# Fitting a nanobody to the loops of an L-PSP endoribonuclease

How does a binder grip a surface made mostly of loops? This site on Endoribonuclease L-PSP from Pseudomonadota mixes greasy side chains, acidic groups and exposed backbone. Covering the greasy parts is favorable, but every polar group stripped of water needs a new partner.

The target sequence: MLLERINYPELGLPVGPYTHAVIQGDTLYTSGFTAFGTADQDASIGDQAKAIFSQLKSIAKAQNISLQNLVKVTVFVTDMSDMDALRATLAEIYGEHIPASSLIKIEALFAPELKIEIEAIFAL

The starting nanobody: QLQLVETGGGLVKPGGSLRLSCVVSGFSVEYNPMAWVRQAPGKELEWVSTIIDVFDLTYYEDSVRGRFTISTDNAKNTLYLQMSSLKPEDTAVYYCARVMYGVSTSDPKFGPWGQGTQVTVSS

Computed backbone of the complex, before any changes:
Amino acid sequence: MLLERINYPELGLPVGPYTHAVIQGDTLYTSGFTAFGTADQDASIGDQAKAIFSQLKSIAKAQNISLQNLVKVTVFVTDMSDMDALRATLAEIYGEHIPASSLIKIEALFAPELKIEIEAIFAL
Amino acid sequence: QLQLVETGGGLVKPGGSLRLSCVVSGFSVEYNPMAWVRQAPGKELEWVSTIIDVFDLTYYEDSVRGRFTISTDNAKNTLYLQMSSLKPEDTAVYYCARVMYGVSTSDPKFGPWGQGTQVTVSS
């Protein structure tokens, strides 16, 4: 069994013991992404979600696929207040190609300003 | 509201040392990736070093590796650059900045910025 472990140069180096993505067969699994180290690190949860999907789109583009190839996302949030804005943002991002999805509240992320983390699975 | 203030520049002979400081207010140097960048006369901005303090990671541009050390003092919310074995090629205005995108890439984006501090290395 061969796994391909990939870091995407446009996203910088991983800041811990992980790779940006692992490919097994025709399936790509991403690490969790946040707005950490972006202009949106202290922005609203919706803007942080957009910053995360900008990173996921970069991965998809590097693999010659798009967000239409999303199979599943797992969405971790630190606070469930004002979820309407997040859900509207996600709906706009997905368009017609809505992935399987879990949305879960967690206690905290790596920096106090971070409100959301998303990991994804793509079909290649 | 966000403010970064660099100090510690000056005139130094080749082989000498300087320590630059950057006092930050409005955000945490512990939880935000921070960088030193420099601009030599007539040249574009050049990334020098990045620290991600919360993960205890440091990164250096090849020409300064082994001569420069980036660090923080989280109690003072201050970023440092210890420079040693200085060369005339290190002459530049040095800025501290928050990394806004592309941590440890060849094309990171920076801001907000400090005002800069001049380092001049000459005999």

All structures and outcomes here are computed rather than measured, with binding predicted from a model's score for the interface. Numbering runs sequentially along each chain and follows no antibody scheme.

At the outset, the nanobody's Pro33, Ile52, Val54 and Phe55 gather around target Phe36, while its third binding loop, CDR3, reaches toward target Glu10 and Leu13. Each variant is built on the running best and compared with it.

## CDR3 and its neighboring loops

What does V103Y do at a CDR3 valine that only grazes target Gly12, Leu13 and Gly37? The score is essentially unchanged, and the starting design stays. The tyrosine finds no lasting contact, so its ring seems to be tolerated without being used.

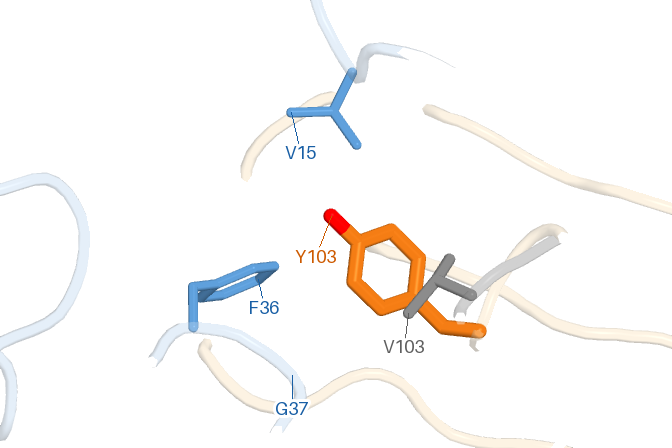
V103Y near target Val15, Phe36 and Gly37, with the old side chain gray, the new one orange and target residues blue. Each close-up shows one of several predicted models, with close polar atoms joined by dashes; the discussion ignores those that don't recur across predictions.

How does F55V+M100H fare, given that Phe55 in CDR2 rests against target Val15, Phe36 and Phe110, and Met100 in CDR3 against target Ala39? It is far inferior by the score, and the model cannot place it reliably. Shrinking the phenylalanine may uncover a hydrophobic patch, and histidine may suit the alanine poorly, but the two effects cannot be separated.

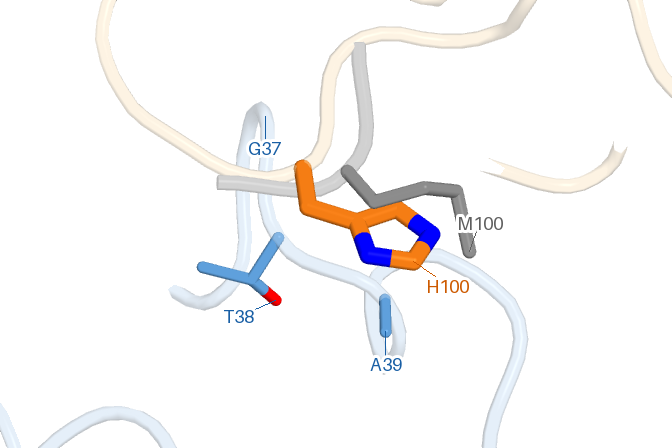
M100H beside target Gly37, Thr38 and Ala39.

What happens when S104K puts a positive charge where CDR3's Ser104 touches target Leu13? The variant scores as inferior. Its pose is uncertain, though a long, charged side chain is plausibly a poor neighbor for leucine.

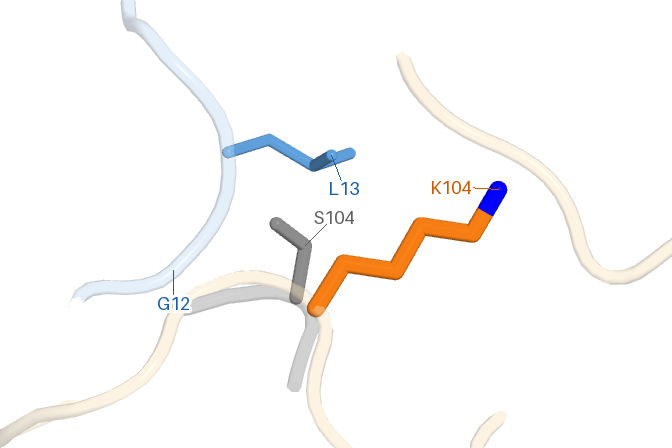
S104K with target Gly12 and Leu13.

And the opposite charge, S104D, at that same contact with target Leu13? This too is inferior by the score, again without a dependable pose. Since both charges lose, the trouble may be the cost of taking any charge out of water here.

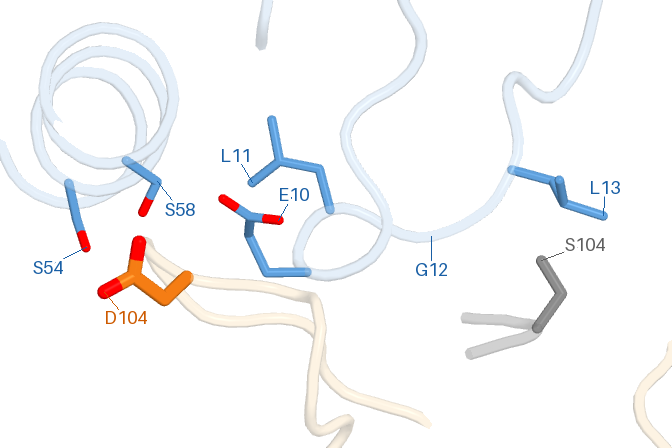
S104D laid onto the earlier design's pose, with target Glu10, Leu11, Gly12 and Leu13.

What comes of Y31F+S104F? Tyr31 in CDR1 lies against target Ala111 and Pro112 and hydrogen-bonds through its backbone to target Gln41, while Ser104 meets target Leu13. By the score the pair is inferior, leaving the starting design as the running best. No trustworthy pose shows whether the missing tyrosine hydroxyl or the added bulk in CDR3 is responsible.

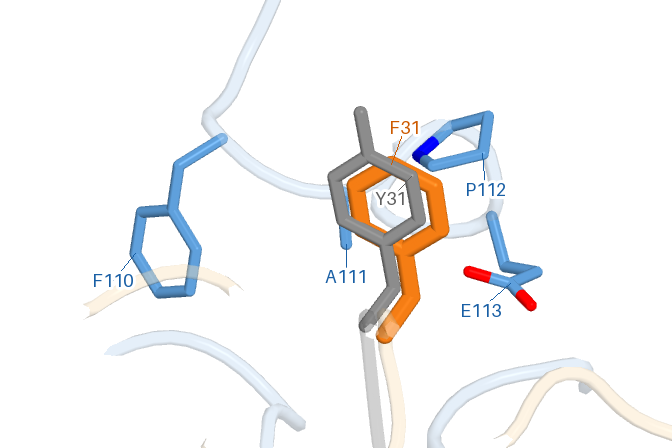
Y31F beside target Phe110, Ala111, Pro112 and Glu113.

## Around target Gln41 and Gly37

Asn32 in CDR1 hydrogen-bonds to target Gln41, and Tyr101 in CDR3 bonds to the target backbone at Glu10 and Gly37. What does N32H+Y101R make of these contacts? The variant is superior by the score and becomes the running best.

His32 hydrogen-bonds to both Gln41 and Asp42 of the target. Arg101 keeps the backbone-to-backbone bond with target Gly37 but drops the one to Glu10. Elsewhere, the binder's Arg98 gains a salt bridge to target Asp42, and its Thr105 leaves target Gly12. Better pairing with this acidic edge may explain the gain, though neither replacement can claim it alone.

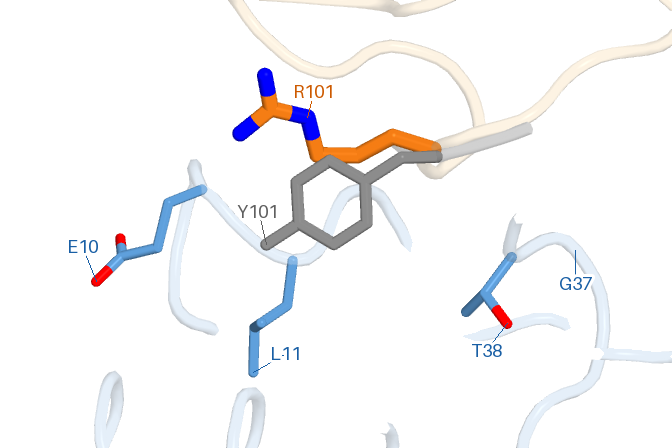
Y101R among target Glu10, Leu11, Gly37 and Thr38.

## Alongside target Leu13

What if S104A removes the hydroxyl from the serine touching target Leu13? The result is superior by the score, and the alanine is carried forward. It still meets Leu13, while the binder's Thr105 now hydrogen-bonds to the backbone of target Glu10, and its Ser106 rests on target Pro9 and pairs with that residue's backbone. A small, nonpolar side chain probably lets the loop settle closer, which would also fit the results with lysine, aspartate and phenylalanine.

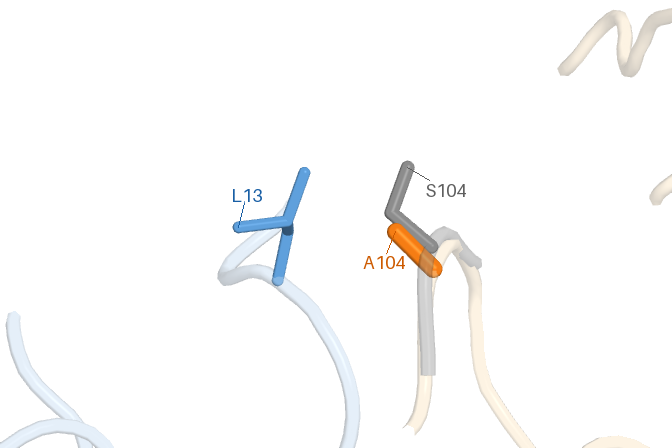
S104A next to target Leu13.

In this running best, Val103 shares a backbone hydrogen bond with target Leu13. How does V103T, similar in shape but more polar, compare? It comes out inferior by the score. Thr103 lies against target Thr38 instead, the binder's Tyr59 loses its contact with target Leu13, and Thr105 loses bonds to the backbone of target Pro9 and Glu10. Tyrosine was tolerated here before those contacts formed, so threonine may be upsetting this particular arrangement of the loop.

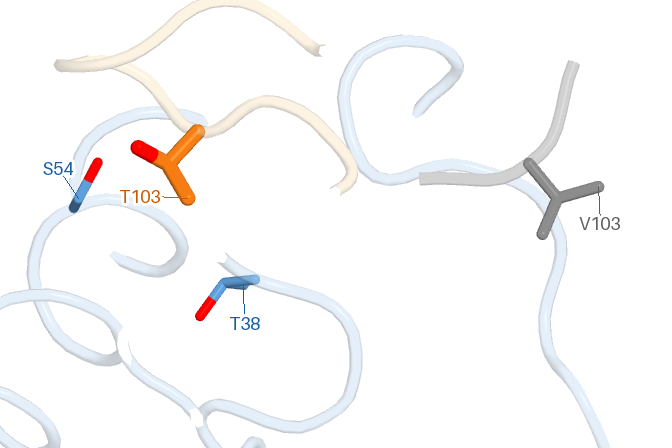
V103T with target Thr38 and Ser54, the old binder laid onto the new pose.

What about L57W+Y59K in CDR2, where Leu57 touches target Val15 and Tyr59 touches target Leu13? The score rates it inferior. Trp57 reaches both target residues and Lys59 still meets Leu13, but Thr105 trades its hydrogen bonds for simple contact with target Glu10, and Ser106 no longer rests on target Pro9. Reshaping CDR2 may displace the adjacent CDR3.

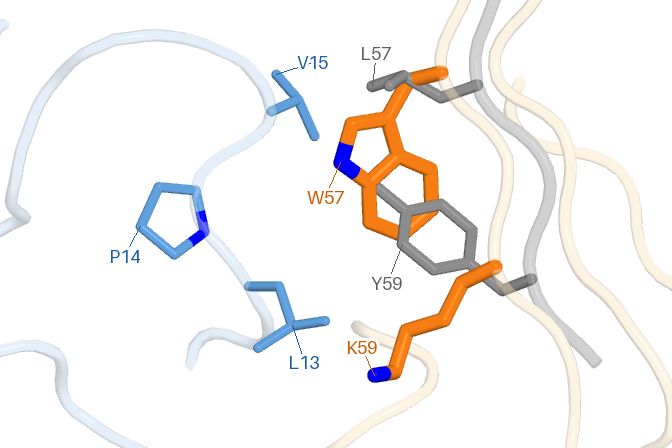
L57W+Y59K beside target Leu13, Pro14 and Val15.

## Facing target Pro112, Ala39 and Asp42

Tyr31 covers target Ala111 and Pro112, and Met100 covers target Ala39. What follows when Y31V+M100Y takes a ring from one spot and adds one at the other? The variant is far inferior by the score, with no reliable placement. Lost coverage of the proline and crowding at the alanine are both possible causes.

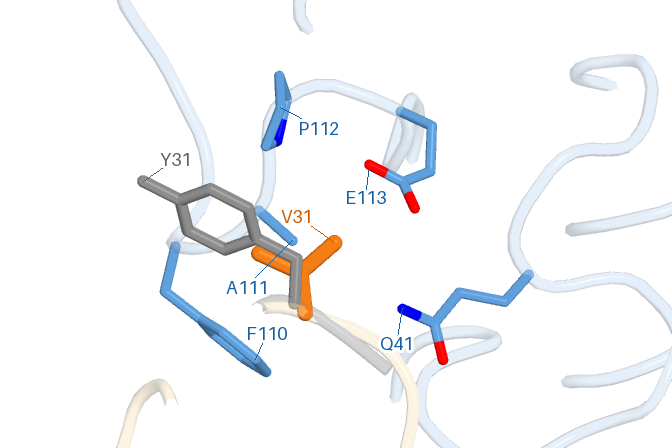
Y31V with target Gln41 and Phe110 through Glu113.

Does R98K matter at the base of CDR3, where Arg98 forms a salt bridge with target Asp42? The score is about level, so the running best keeps arginine. Lysine makes the same bridge, and the binder's His32 adds contact with target Asp42 and Glu113. The positive charge appears to count for more than the group carrying it.

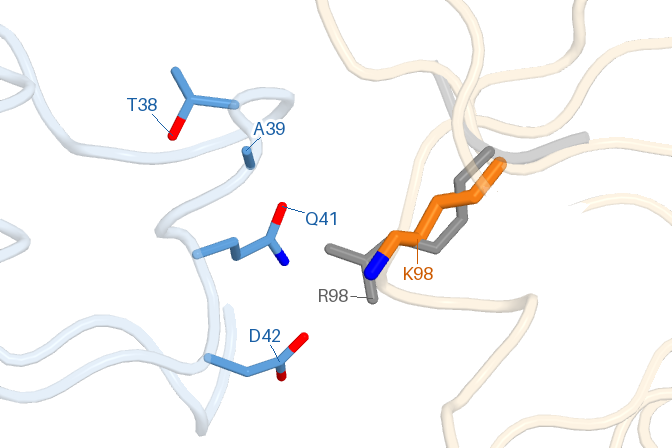
R98K near target Thr38, Ala39, Gln41 and Asp42.

## CDR3 between two target segments

Gly102 only brushes target Leu11 and Gly37, so what does giving it a side chain with G102S do? It yields a design inferior by the score. Ser102 hardly reaches target Glu10. The binder's Arg101 gains contacts with target Thr34, Phe36 and Thr38, but its Tyr59, Val103 and Ala104 all let go of target Leu13. Glycine may permit a backbone turn that serine resists.

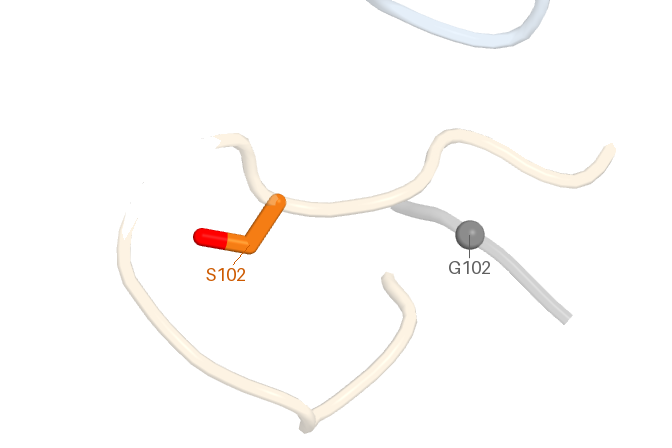
G102S, with the old binder laid onto the new pose and no target residue near enough to draw.

What of the reverse replacement, S106G, at the serine that leans on target Pro9 and bonds to its backbone? The score marks it as inferior. Gly106 makes only glancing contact with the proline, and hydrogen bonds from Val103 to target Leu13 and from Thr105 to target Glu10 disappear. Extra flexibility probably loosens this whole stretch.

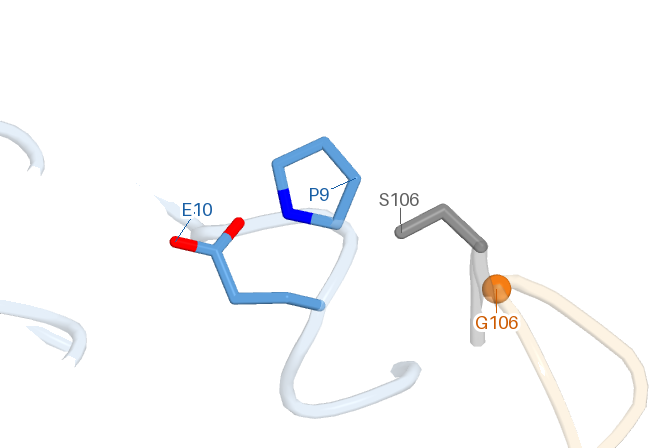
S106G beside target Pro9 and Glu10.

Arg101 holds target Gly37 through its backbone. How does changing its side chain with R101L play out? Leucine is inferior by the score. That bond survives, but Thr105 and Ser106 lose their hydrogen bonds along target Pro9 and Glu10, with Thr105 now touching target Gly12. Arginine's charge or polarity may help position the loop near the acidic Glu10, although no salt bridge is seen there.

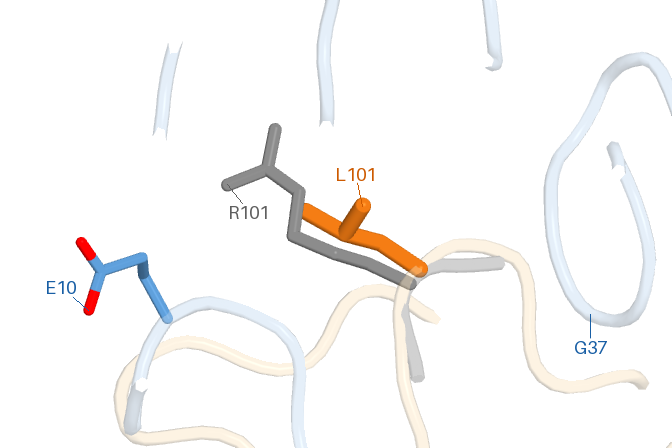
R101L with target Glu10 and Gly37.

What does M100L change, where methionine lies against target Ala39? This variant is superior by the score and takes over as the running best. Leucine touches the same alanine, so the contacts do not explain the gain. Perhaps a less flexible aliphatic chain suits a spot where histidine and tyrosine, each paired with another replacement, fared poorly.

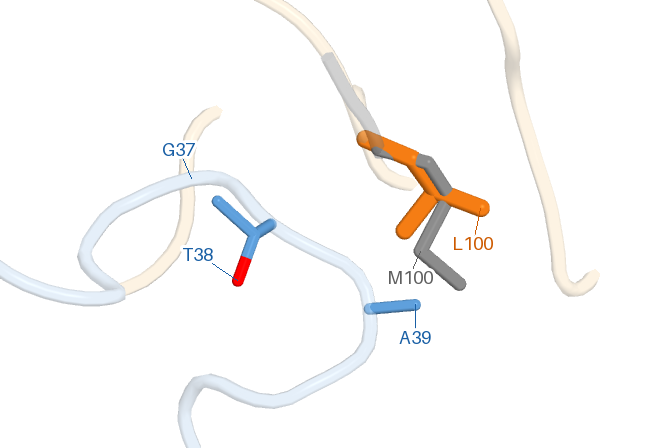
M100L beside target Gly37, Thr38 and Ala39.

With Leu100 in place, how does V103T fare at the valine whose backbone pairs with target Leu13? It is far inferior by the score. Thr103 merely skims target Glu10, Tyr59 and Ala104 part from target Leu13, and Thr105 loses its bond to the Glu10 backbone. The new hydroxyl again seems to favor a different loop arrangement.

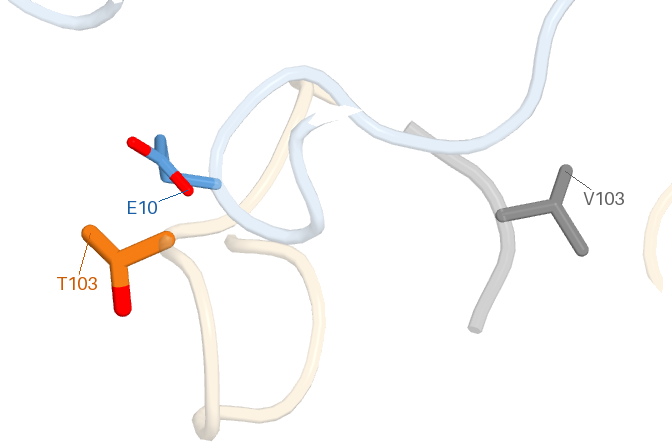
V103T near target Glu10, the old binder laid onto the new pose.

What happens with L57I+V103T, which alters both that partner of target Leu13 and the CDR2 leucine on target Val15? The score puts the pair as far inferior to the running best. Ile57 keeps its contact, but Thr103 has no stable partner, and binder residues 104 to 106 lose links to target Leu13, Glu10 and Pro9. V103T alone gives a large drop, so the isoleucine need not be at fault.

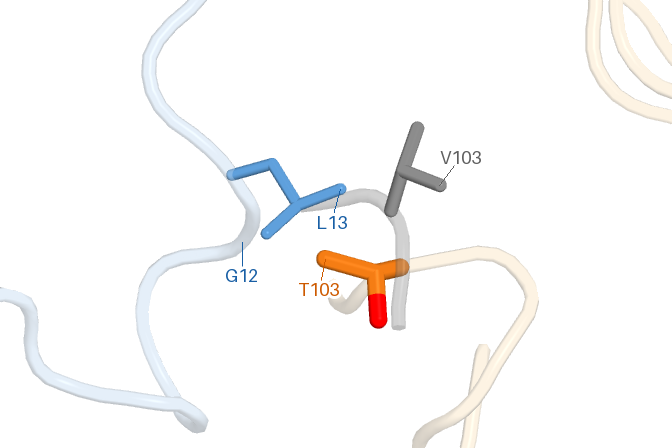
V103T with target Gly12 and Leu13.

## What this target wants

The overall best carries N32H+M100L+Y101R+S104A. It is far superior to the starting design by the score, and its interface is predicted with confidence.

Its sequence: QLQLVETGGGLVKPGGSLRLSCVVSGFSVEYHPMAWVRQAPGKELEWVSTIIDVFDLTYYEDSVRGRFTISTDNAKNTLYLQMSSLKPEDTAVYYCARVLRGVATSDPKFGPWGQGTQVTVSS

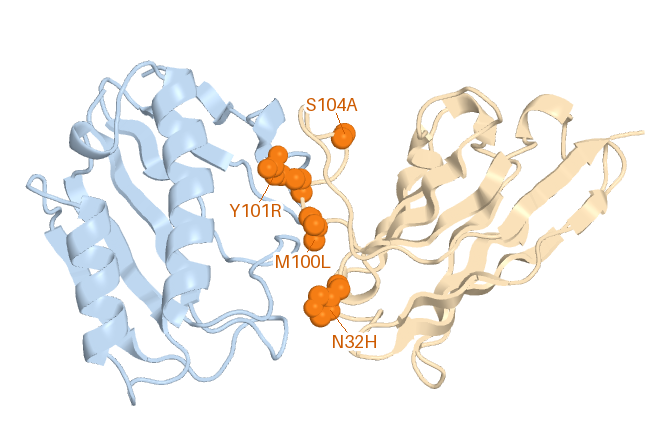
The whole final complex, with the target pale blue, the binder pale orange and side chains that differ from the start as orange spheres.

The predictions favor a hydrophobic center: binder Pro33, Ile52, Val54 and Phe55 around target Phe36, with Leu57 on target Val15, Tyr59 on target Leu13 and Tyr31 on target Ala111 and Pro112. Support for these comes from modelled contacts and paired replacements, whereas the preference for leucine over methionine at binder position 100 is shown in isolation.

At the polar edge, they favor a positive charge at binder position 98 facing target Asp42, together with His32 and Arg101. Along CDR3, they favor residues that appear to keep the loop aligned with the target's backbone: glycine at 102, valine at 103, a small nonpolar alanine at 104, and hydrogen-bonding Thr105 and Ser106.

They disfavor charge at binder position 104, leucine at 101, serine at 102, threonine at 103 and glycine at 106. Less certainly, they also disfavor rings at 100 or 104 and shrinking the aromatics at 31 or 55. On this site, a replacement is best judged by its effect on the whole loop, because a new local contact can cost predicted hydrogen bonds several residues away.